Mutating a minibinder against a Bacillus MazG-like protein

A tyrosine stands out from a loop on the target, a MazG-like family protein from Bacillus, beside helices that mix leucines with charged side chains. The binder is a 63-residue miniprotein with three helices. All structures and binding effects here are computed, not measured.

Target: MIKNDQIKVEDFILKHNLKTSIETRMLDLLSEIGELAKEVLKGNSYGTNSLVLTEDWADELGDVYFAVLCLAIESDVNIHQALNDTIEKYNKRIAVKSNPGSE

Starting binder: MTYPEALARAADAVFDLLGRIGSGEDSPEELREALDEVNRAVREAWEFDPDAKFLHWMRRGRR

In silico complex, binder last:
């Protein structure tokens, strides 16, 4: 059985009894975005150098992704479908800007 | 301060930091202060939401 990422996270939440509120997931996501920003600052010496990402970047990015999936789960959103809809929306917007004379 | 206010402060702190990183106009000291504010706002919000604090430490082992 091939499980998508949201199902993997949902199984983890249920196994460990970690179901909680959307507000809790929002604060969790905010904290992880802060950690991701910290890695950028470390990687560019607080704005003084070109960015060089550390080995910690993948872990921090994984934490952010986990938090987004948790938020989707707690808000009853199918994130895969939401992403497909978002990409379609952006494709249409880009097509319009590339052809400003079209209807 | 209420929990909605603490959550809003944390969100504002994160957006402020991200804007500063994106602009590239801030000194290293200003960026460090903006990051410190994110840390303070998140830690303060954790006092209203121990579950969020637990989830963070479960993954990272920090307080």
């Amino acid at each position: 059985m091939i499980k998508n990422d949201q199902i993997k996270v949902e199984d983890f939440i249920l196994k460990h009894n970690l179901k909680t509120s959307i507000e809790t997931r929002m604060l969790d996501l905010l904290s992880e975005i802060g950690e991701l920003a910290k890695e950028v600052l470390k990687g560019n010496s607080y704005g003084t150098n070109s960015l060089v990402l550390t080995e910690d970047w993948a872990d921090e990015l994984g934490d952010v992704y986990f938090a987004v999936l948790c938020l989707a789960i707690e808000s009853d959103v199918n994130i895969h479908q939401a992403l497909n809809d978002t990409i379609e929306k952006y494709n249409k917007r880009i097509a319009v800007k590339s052809n400003p004379g079209s209807e | 301060m209420t929990y909605p206010e603490a959550l809003a402060r944390a969100a504002d702190a994160v957006f402020d930091l991200l804007g500063r990183i994106g602009s590239g106009e801030d000194s290293p000291e200003e960026l460090r202060e903006a990051l410190d504010e994110v840390n303070r706002a998140v830690r303060e919000a954790w006092e209203f939401d121990p579950d969020a604090k637990f989830l963070h430490w479960m993954r990272r082992g920090r307080r």

Mutations are always in the binder. Each design is built on and compared with the baseline, the best design so far. The first baseline is the starting binder, which cannot be placed reliably on the target.

Design 1. L7Y replaces a leucine in helix 1 that has no established target contacts. The variant is predicted to be a worse binder than the baseline. The larger, aromatic side chain leaves the placement unresolved.

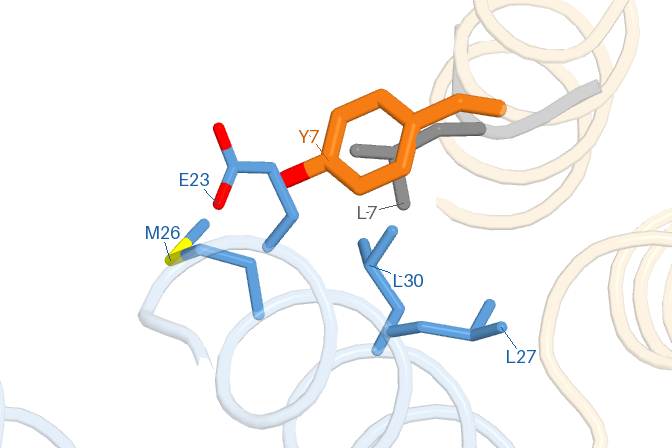
L7Y near target Met26, Leu27 and Leu30, with the old side chain gray, the new one orange and target residues blue. Each close-up shows one of several predicted models, with close polar atoms joined by dashes; the discussion ignores those that don't recur across predictions.

Design 2. L31V/F54Y shortens a leucine in helix 2 and adds a hydroxyl to a phenylalanine in helix 3, neither with a known partner. Predicted binding is looser. The binder still does not settle, so contacts offer no explanation.

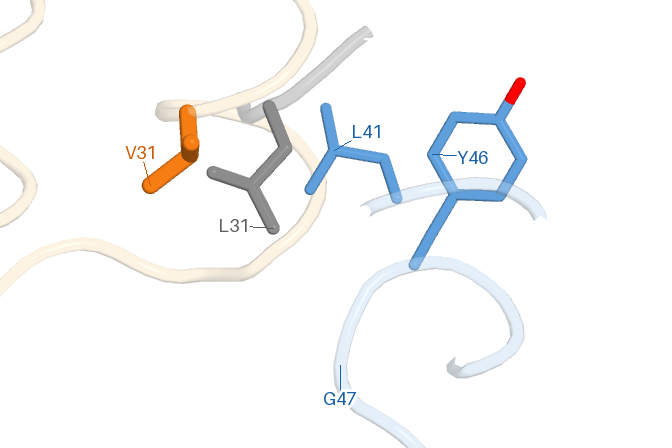
L31V with target Leu41, Tyr46 and Gly47.

Design 3. L7F/L17F makes two helix 1 leucines aromatic, both without defined contacts. The computed outcome is likely weaker binding. Extra hydrophobic bulk alone does not anchor this binder, and the two effects cannot be separated.

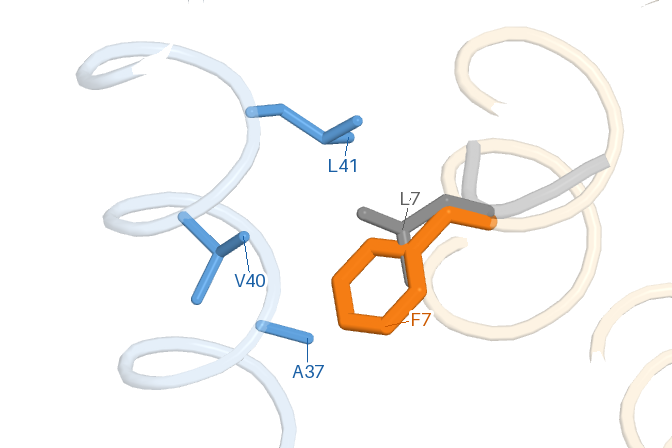
L7F, with the old binder overlaid on the new pose and target Ala37, Val40 and Leu41 drawn.

Design 4. L17Q/R60Y makes a helix 1 leucine polar and a tail arginine aromatic; neither has an assigned partner. This variant is modelled as a poorer binder than the baseline. Its position on the target stays uncertain.

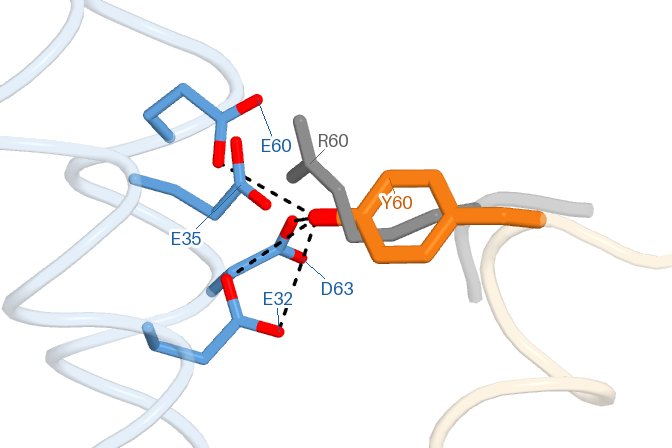
R60Y with target Glu32, Glu35, Glu60 and Asp63.

Design 5. R32V removes a positive charge from helix 2, where contacts are undefined. The binder is expected to hold the target more loosely. No dependable interface emerges, and valine's weak helix propensity may contribute to the loss.

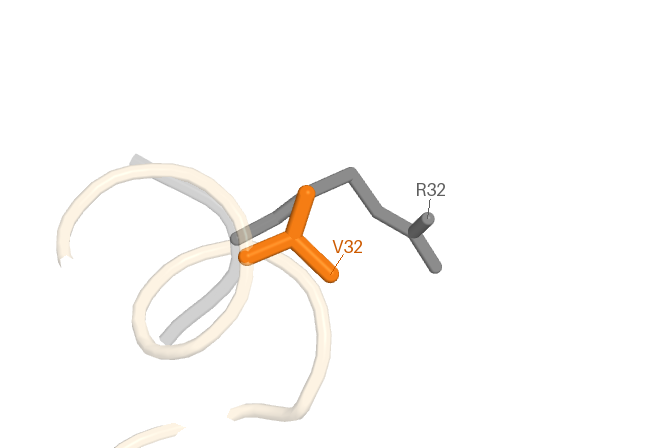
R32V, with the old binder overlaid on the new pose and no target residue close enough to draw.

Design 6. L17E/D51S adds a negative charge to helix 1 and removes one from helix 3, at positions with no known partners. The prediction favors the baseline. Without a trustworthy complex, the cause is unclear.

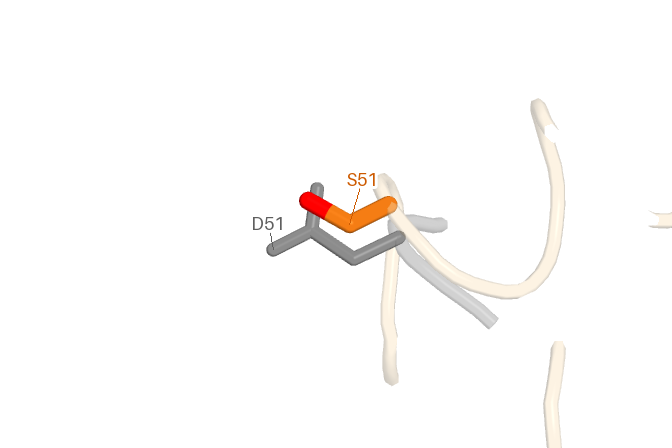
D51S, with the old binder superposed on the new pose and no target residue within drawing range.

Design 7. L18P/D49M changes a helix 1 leucine and the loop aspartate before helix 3, neither with established contacts. The variant is a worse binder by prediction. It remains unplaced, and proline, which lacks a backbone amide hydrogen, may disturb helix 1.

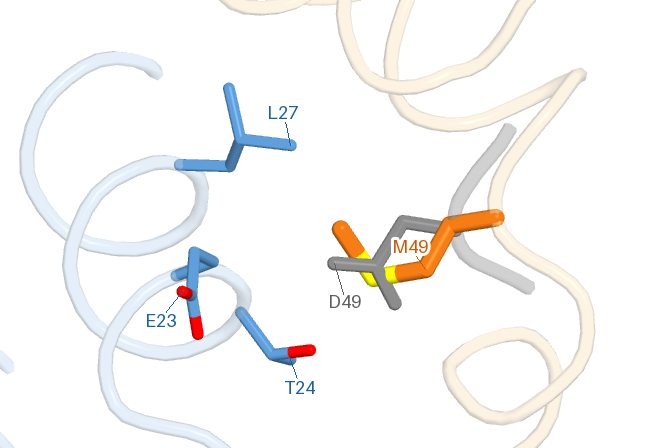
D49M with target Glu23, Thr24 and Leu27.

Design 8. A10P/M58Q replaces an alanine in helix 1 and a methionine in helix 3, whose partners are unknown. Modelled binding loosens. Docking is still ambiguous; a mid-helix proline is a plausible cause, though not tested alone.

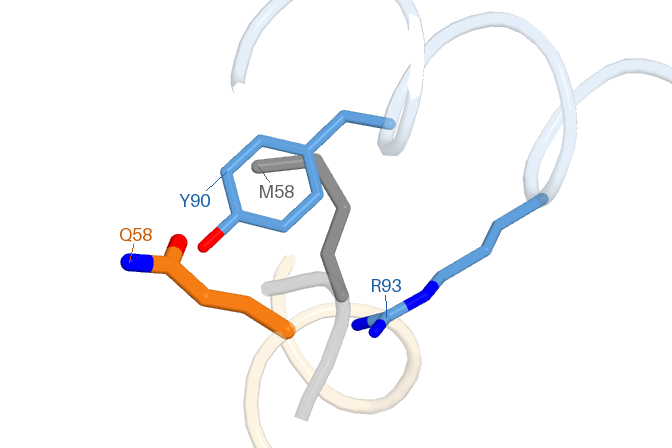
M58Q, with the old binder overlaid on the new pose and target Tyr90 and Arg93 drawn.

Design 9. A45L/A52T enlarges alanines in helices 2 and 3, both lacking defined contacts. The computed result is a likely looser binder. No convincing interface appears that could explain it.

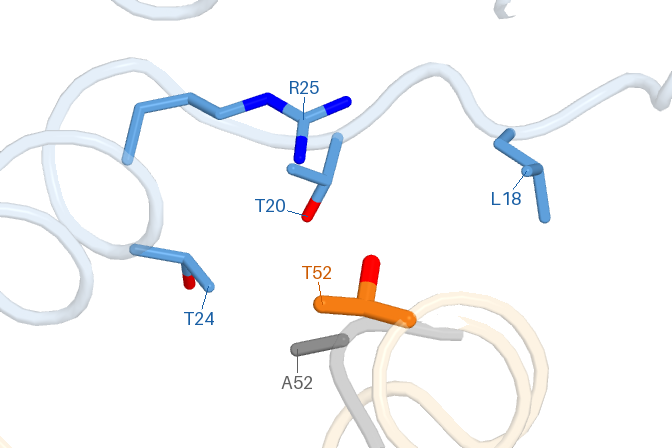
A52T, with the old binder overlaid on the new pose and target Leu18, Thr20, Thr24 and Arg25 drawn.

Design 10. R32I returns to the helix 2 arginine, whose partners remain undefined. The variant is predicted to bind less well than the baseline. Placement is again unreliable, but both beta-branched replacements now fall short, suggesting that arginine's length, charge or helix preference matters.

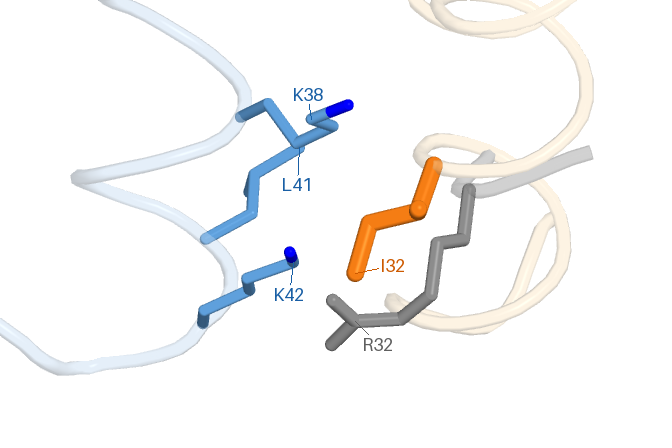
R32I, with the old binder superposed on the new pose and target Lys38, Leu41 and Lys42 drawn.

Design 11. L35E/V42I changes a leucine and a valine in helix 2, neither with established contacts. Predicted binding is tighter, and the binder now takes a well-defined position. Its Glu35 lies against target Lys38, Leu41 and Tyr46 and hydrogen bonds to the tyrosine, while its Ile42 meets target Leu30 and Ser31. A directional polar bond and a larger hydrophobe may together fix the helix in place, though neither is tested alone. Both mutations enter the baseline.

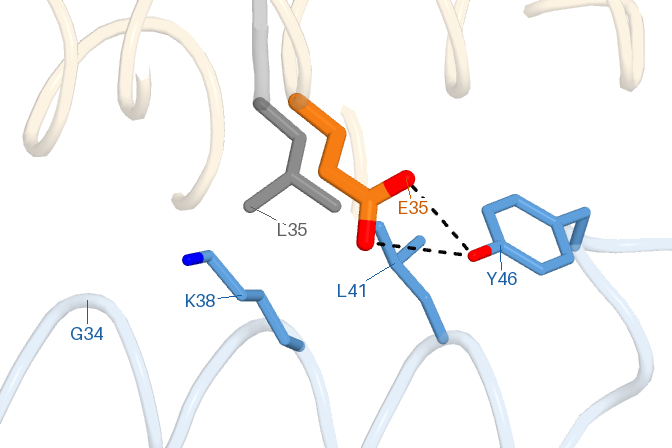
L35E with target Gly34, Lys38, Leu41 and Tyr46.

Design 12. R59K changes a helix 3 arginine that forms salt bridges with target Asp28 and Glu32 and leans on Glu32 and Phe66. The computed outcome is likely tighter binding. Lysine keeps the salt bridges and rests against target Asp63 and Phe66, while binder Met58 trades target Leu18 for Phe66. The slimmer cation may fit this acidic patch better and let its neighbor reach the ring. R59K is carried forward.

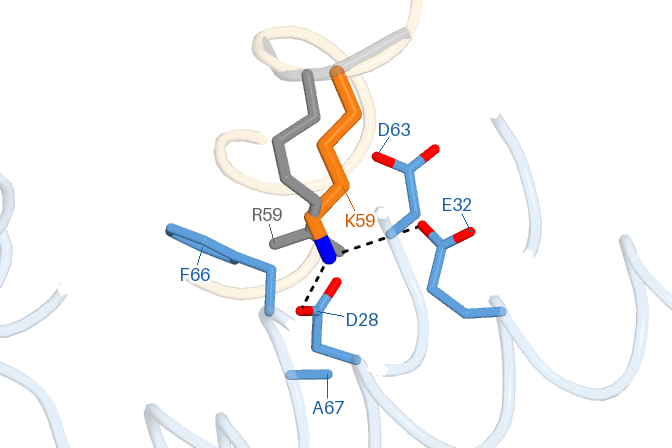
R59K with target Asp28, Glu32, Asp63 and Phe66.

Design 13. L17M/E35M replaces binder Leu17, which touches target Ala37 and Leu41, and binder Glu35, which touches target Lys38 and Leu41 and bonds to Tyr46. The variant is predicted to be a worse binder than the baseline. Met17 loses target Leu41, and Met35 loses Tyr46 entirely. Binder Asn39 also drops its hydrogen bond to target Lys38, and binder Met58 leaves target Phe12 and Phe66. New contacts from binder Tyr3 and Ala11 apparently do not compensate. Methionine's inability to replace the carboxylate's hydrogen bond is a likely factor, but either mutation could be responsible.

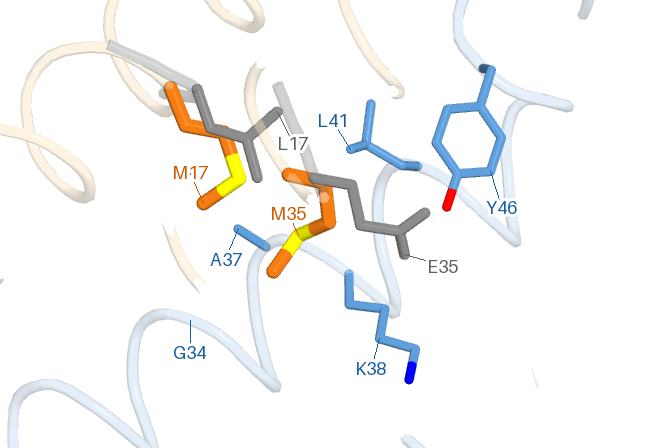
E35M and L17M with target Ala37, Lys38, Leu41 and Tyr46.

Design 14. L18I/P28A alters binder Leu18 in helix 1, which grazes target Ile33 and Ala37, and binder Pro28 in helix 2, which brushes target Tyr46 and Thr48. Modelled binding is about unchanged. Ile18 stays peripheral and Ala28 settles against the tyrosine. Binder Val14 and His56 gain contacts with target Gly34 and Glu35, respectively, while binder Met58 loses target Phe66. These shifts may cancel out, and the baseline stays.

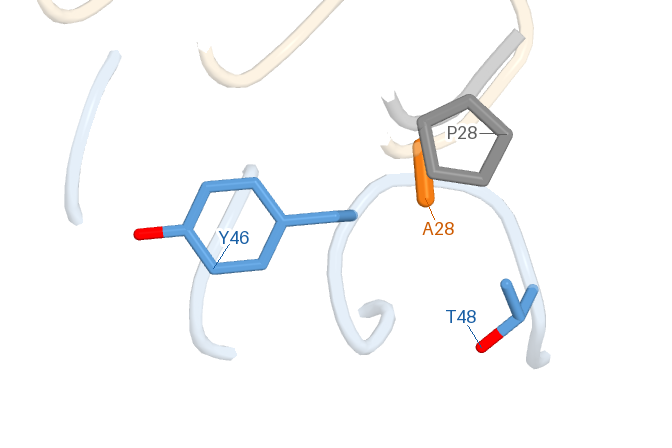
P28A with target Tyr46 and Thr48.

Design 15. L7F/G61R changes binder Leu7, which touches target Leu27, and Gly61 in the tail, which has no lasting contact. The computed outcome is far tighter binding. Phe7 spreads across target Met26, Leu27 and Leu30, and Arg61 forms salt bridges with target Asp56 and Glu60. Binder Arg60 gives up its contacts with target Glu35 and Glu60, and binder Trp46 leaves target Leu27. A ring suits the hydrophobic patch and a cation suits the acids, but their shares are unknown. L7F was also part of the unfavorable design 3, so any benefit may depend on an established interface or on the accompanying mutation. Both mutations join the baseline.

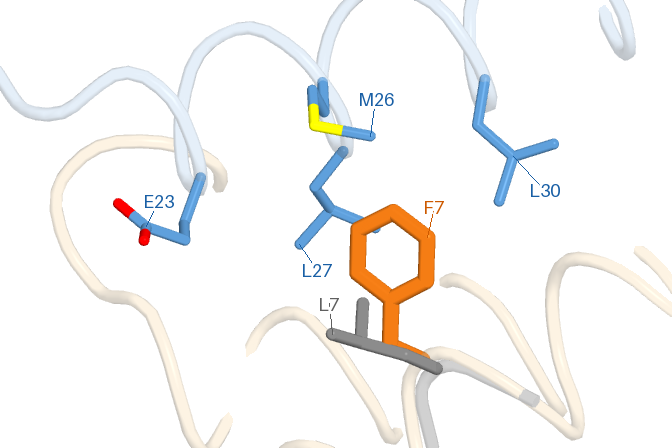
L7F with target Glu23, Met26, Leu27 and Leu30.

Design 16. R62K changes a tail arginine that only skims target Asp56. The variant is predicted to bind about as well as the baseline. Lys62 has no persistent partner, while binder Arg61 adds a salt bridge to target Asp63. Position 62 probably contributes little, and the baseline is kept.

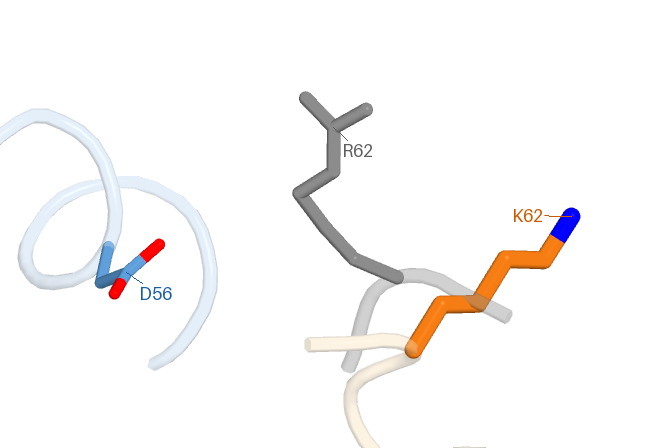
R62K with target Asp56.

Design 17. N39V replaces a helix 2 asparagine that hydrogen bonds to target Lys38. Predicted binding is looser. Valine cannot accept that bond and makes only glancing contact with the lysine. Binder Val14, Pro28 and Ile42 lose target Gly34, Thr48 and Leu30, respectively, although binder Trp46 regains target Leu27. The polar bond may therefore help align the surrounding surface. The mutation is dropped.

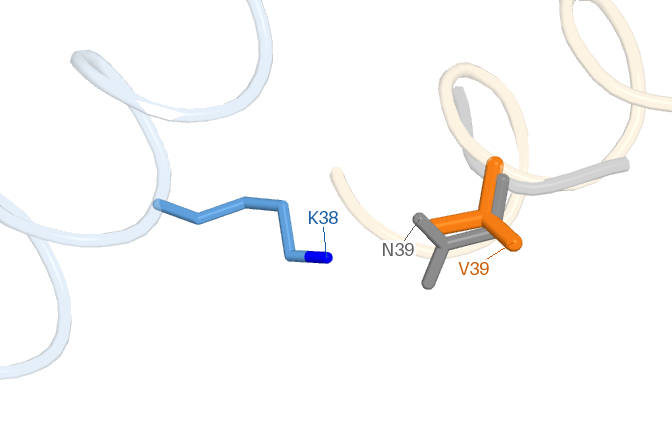
N39V with target Lys38.

The best overall is design 15, which carries L7F/L35E/V42I/R59K/G61R. It has a confidently modelled interface and is predicted to bind far better than the start.

Final binder: MTYPEAFARAADAVFDLLGRIGSGEDSPEELREAEDEVNRAIREAWEFDPDAKFLHWMKRRRR

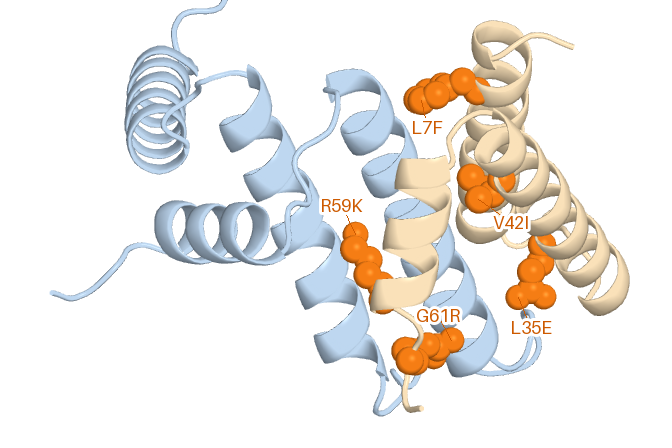
The final complex, with the target pale blue, the binder pale orange and side chains that differ from the start as orange spheres.

For this target, the predictions favor a hydrophobic center with polar anchors on either side. Binder Phe7, Ala11, Val14, Ile42, Ala45 and Ala52 cover the patch around target Leu27 and Leu30, while binder Leu17, Ile21 and Leu31 gather around target Leu41. On one side, hydrogen bond acceptors are preferred: binder Glu35 for target Tyr46 and binder Asn39 for target Lys38. On the other, the target's acids suit cations, with binder Lys59 facing Asp28 and Glu32 and binder Arg61 facing Asp56 and Glu60. Nearby, binder Met58 lies against target Phe12 and Phe66.

The predictions argue against valine at binder position 39 and against valine or isoleucine at 32. More tentatively, because these mutations come only in pairs, they disfavor a hydrophobe at 35, replacing binder Leu17, and placing proline within helix 1.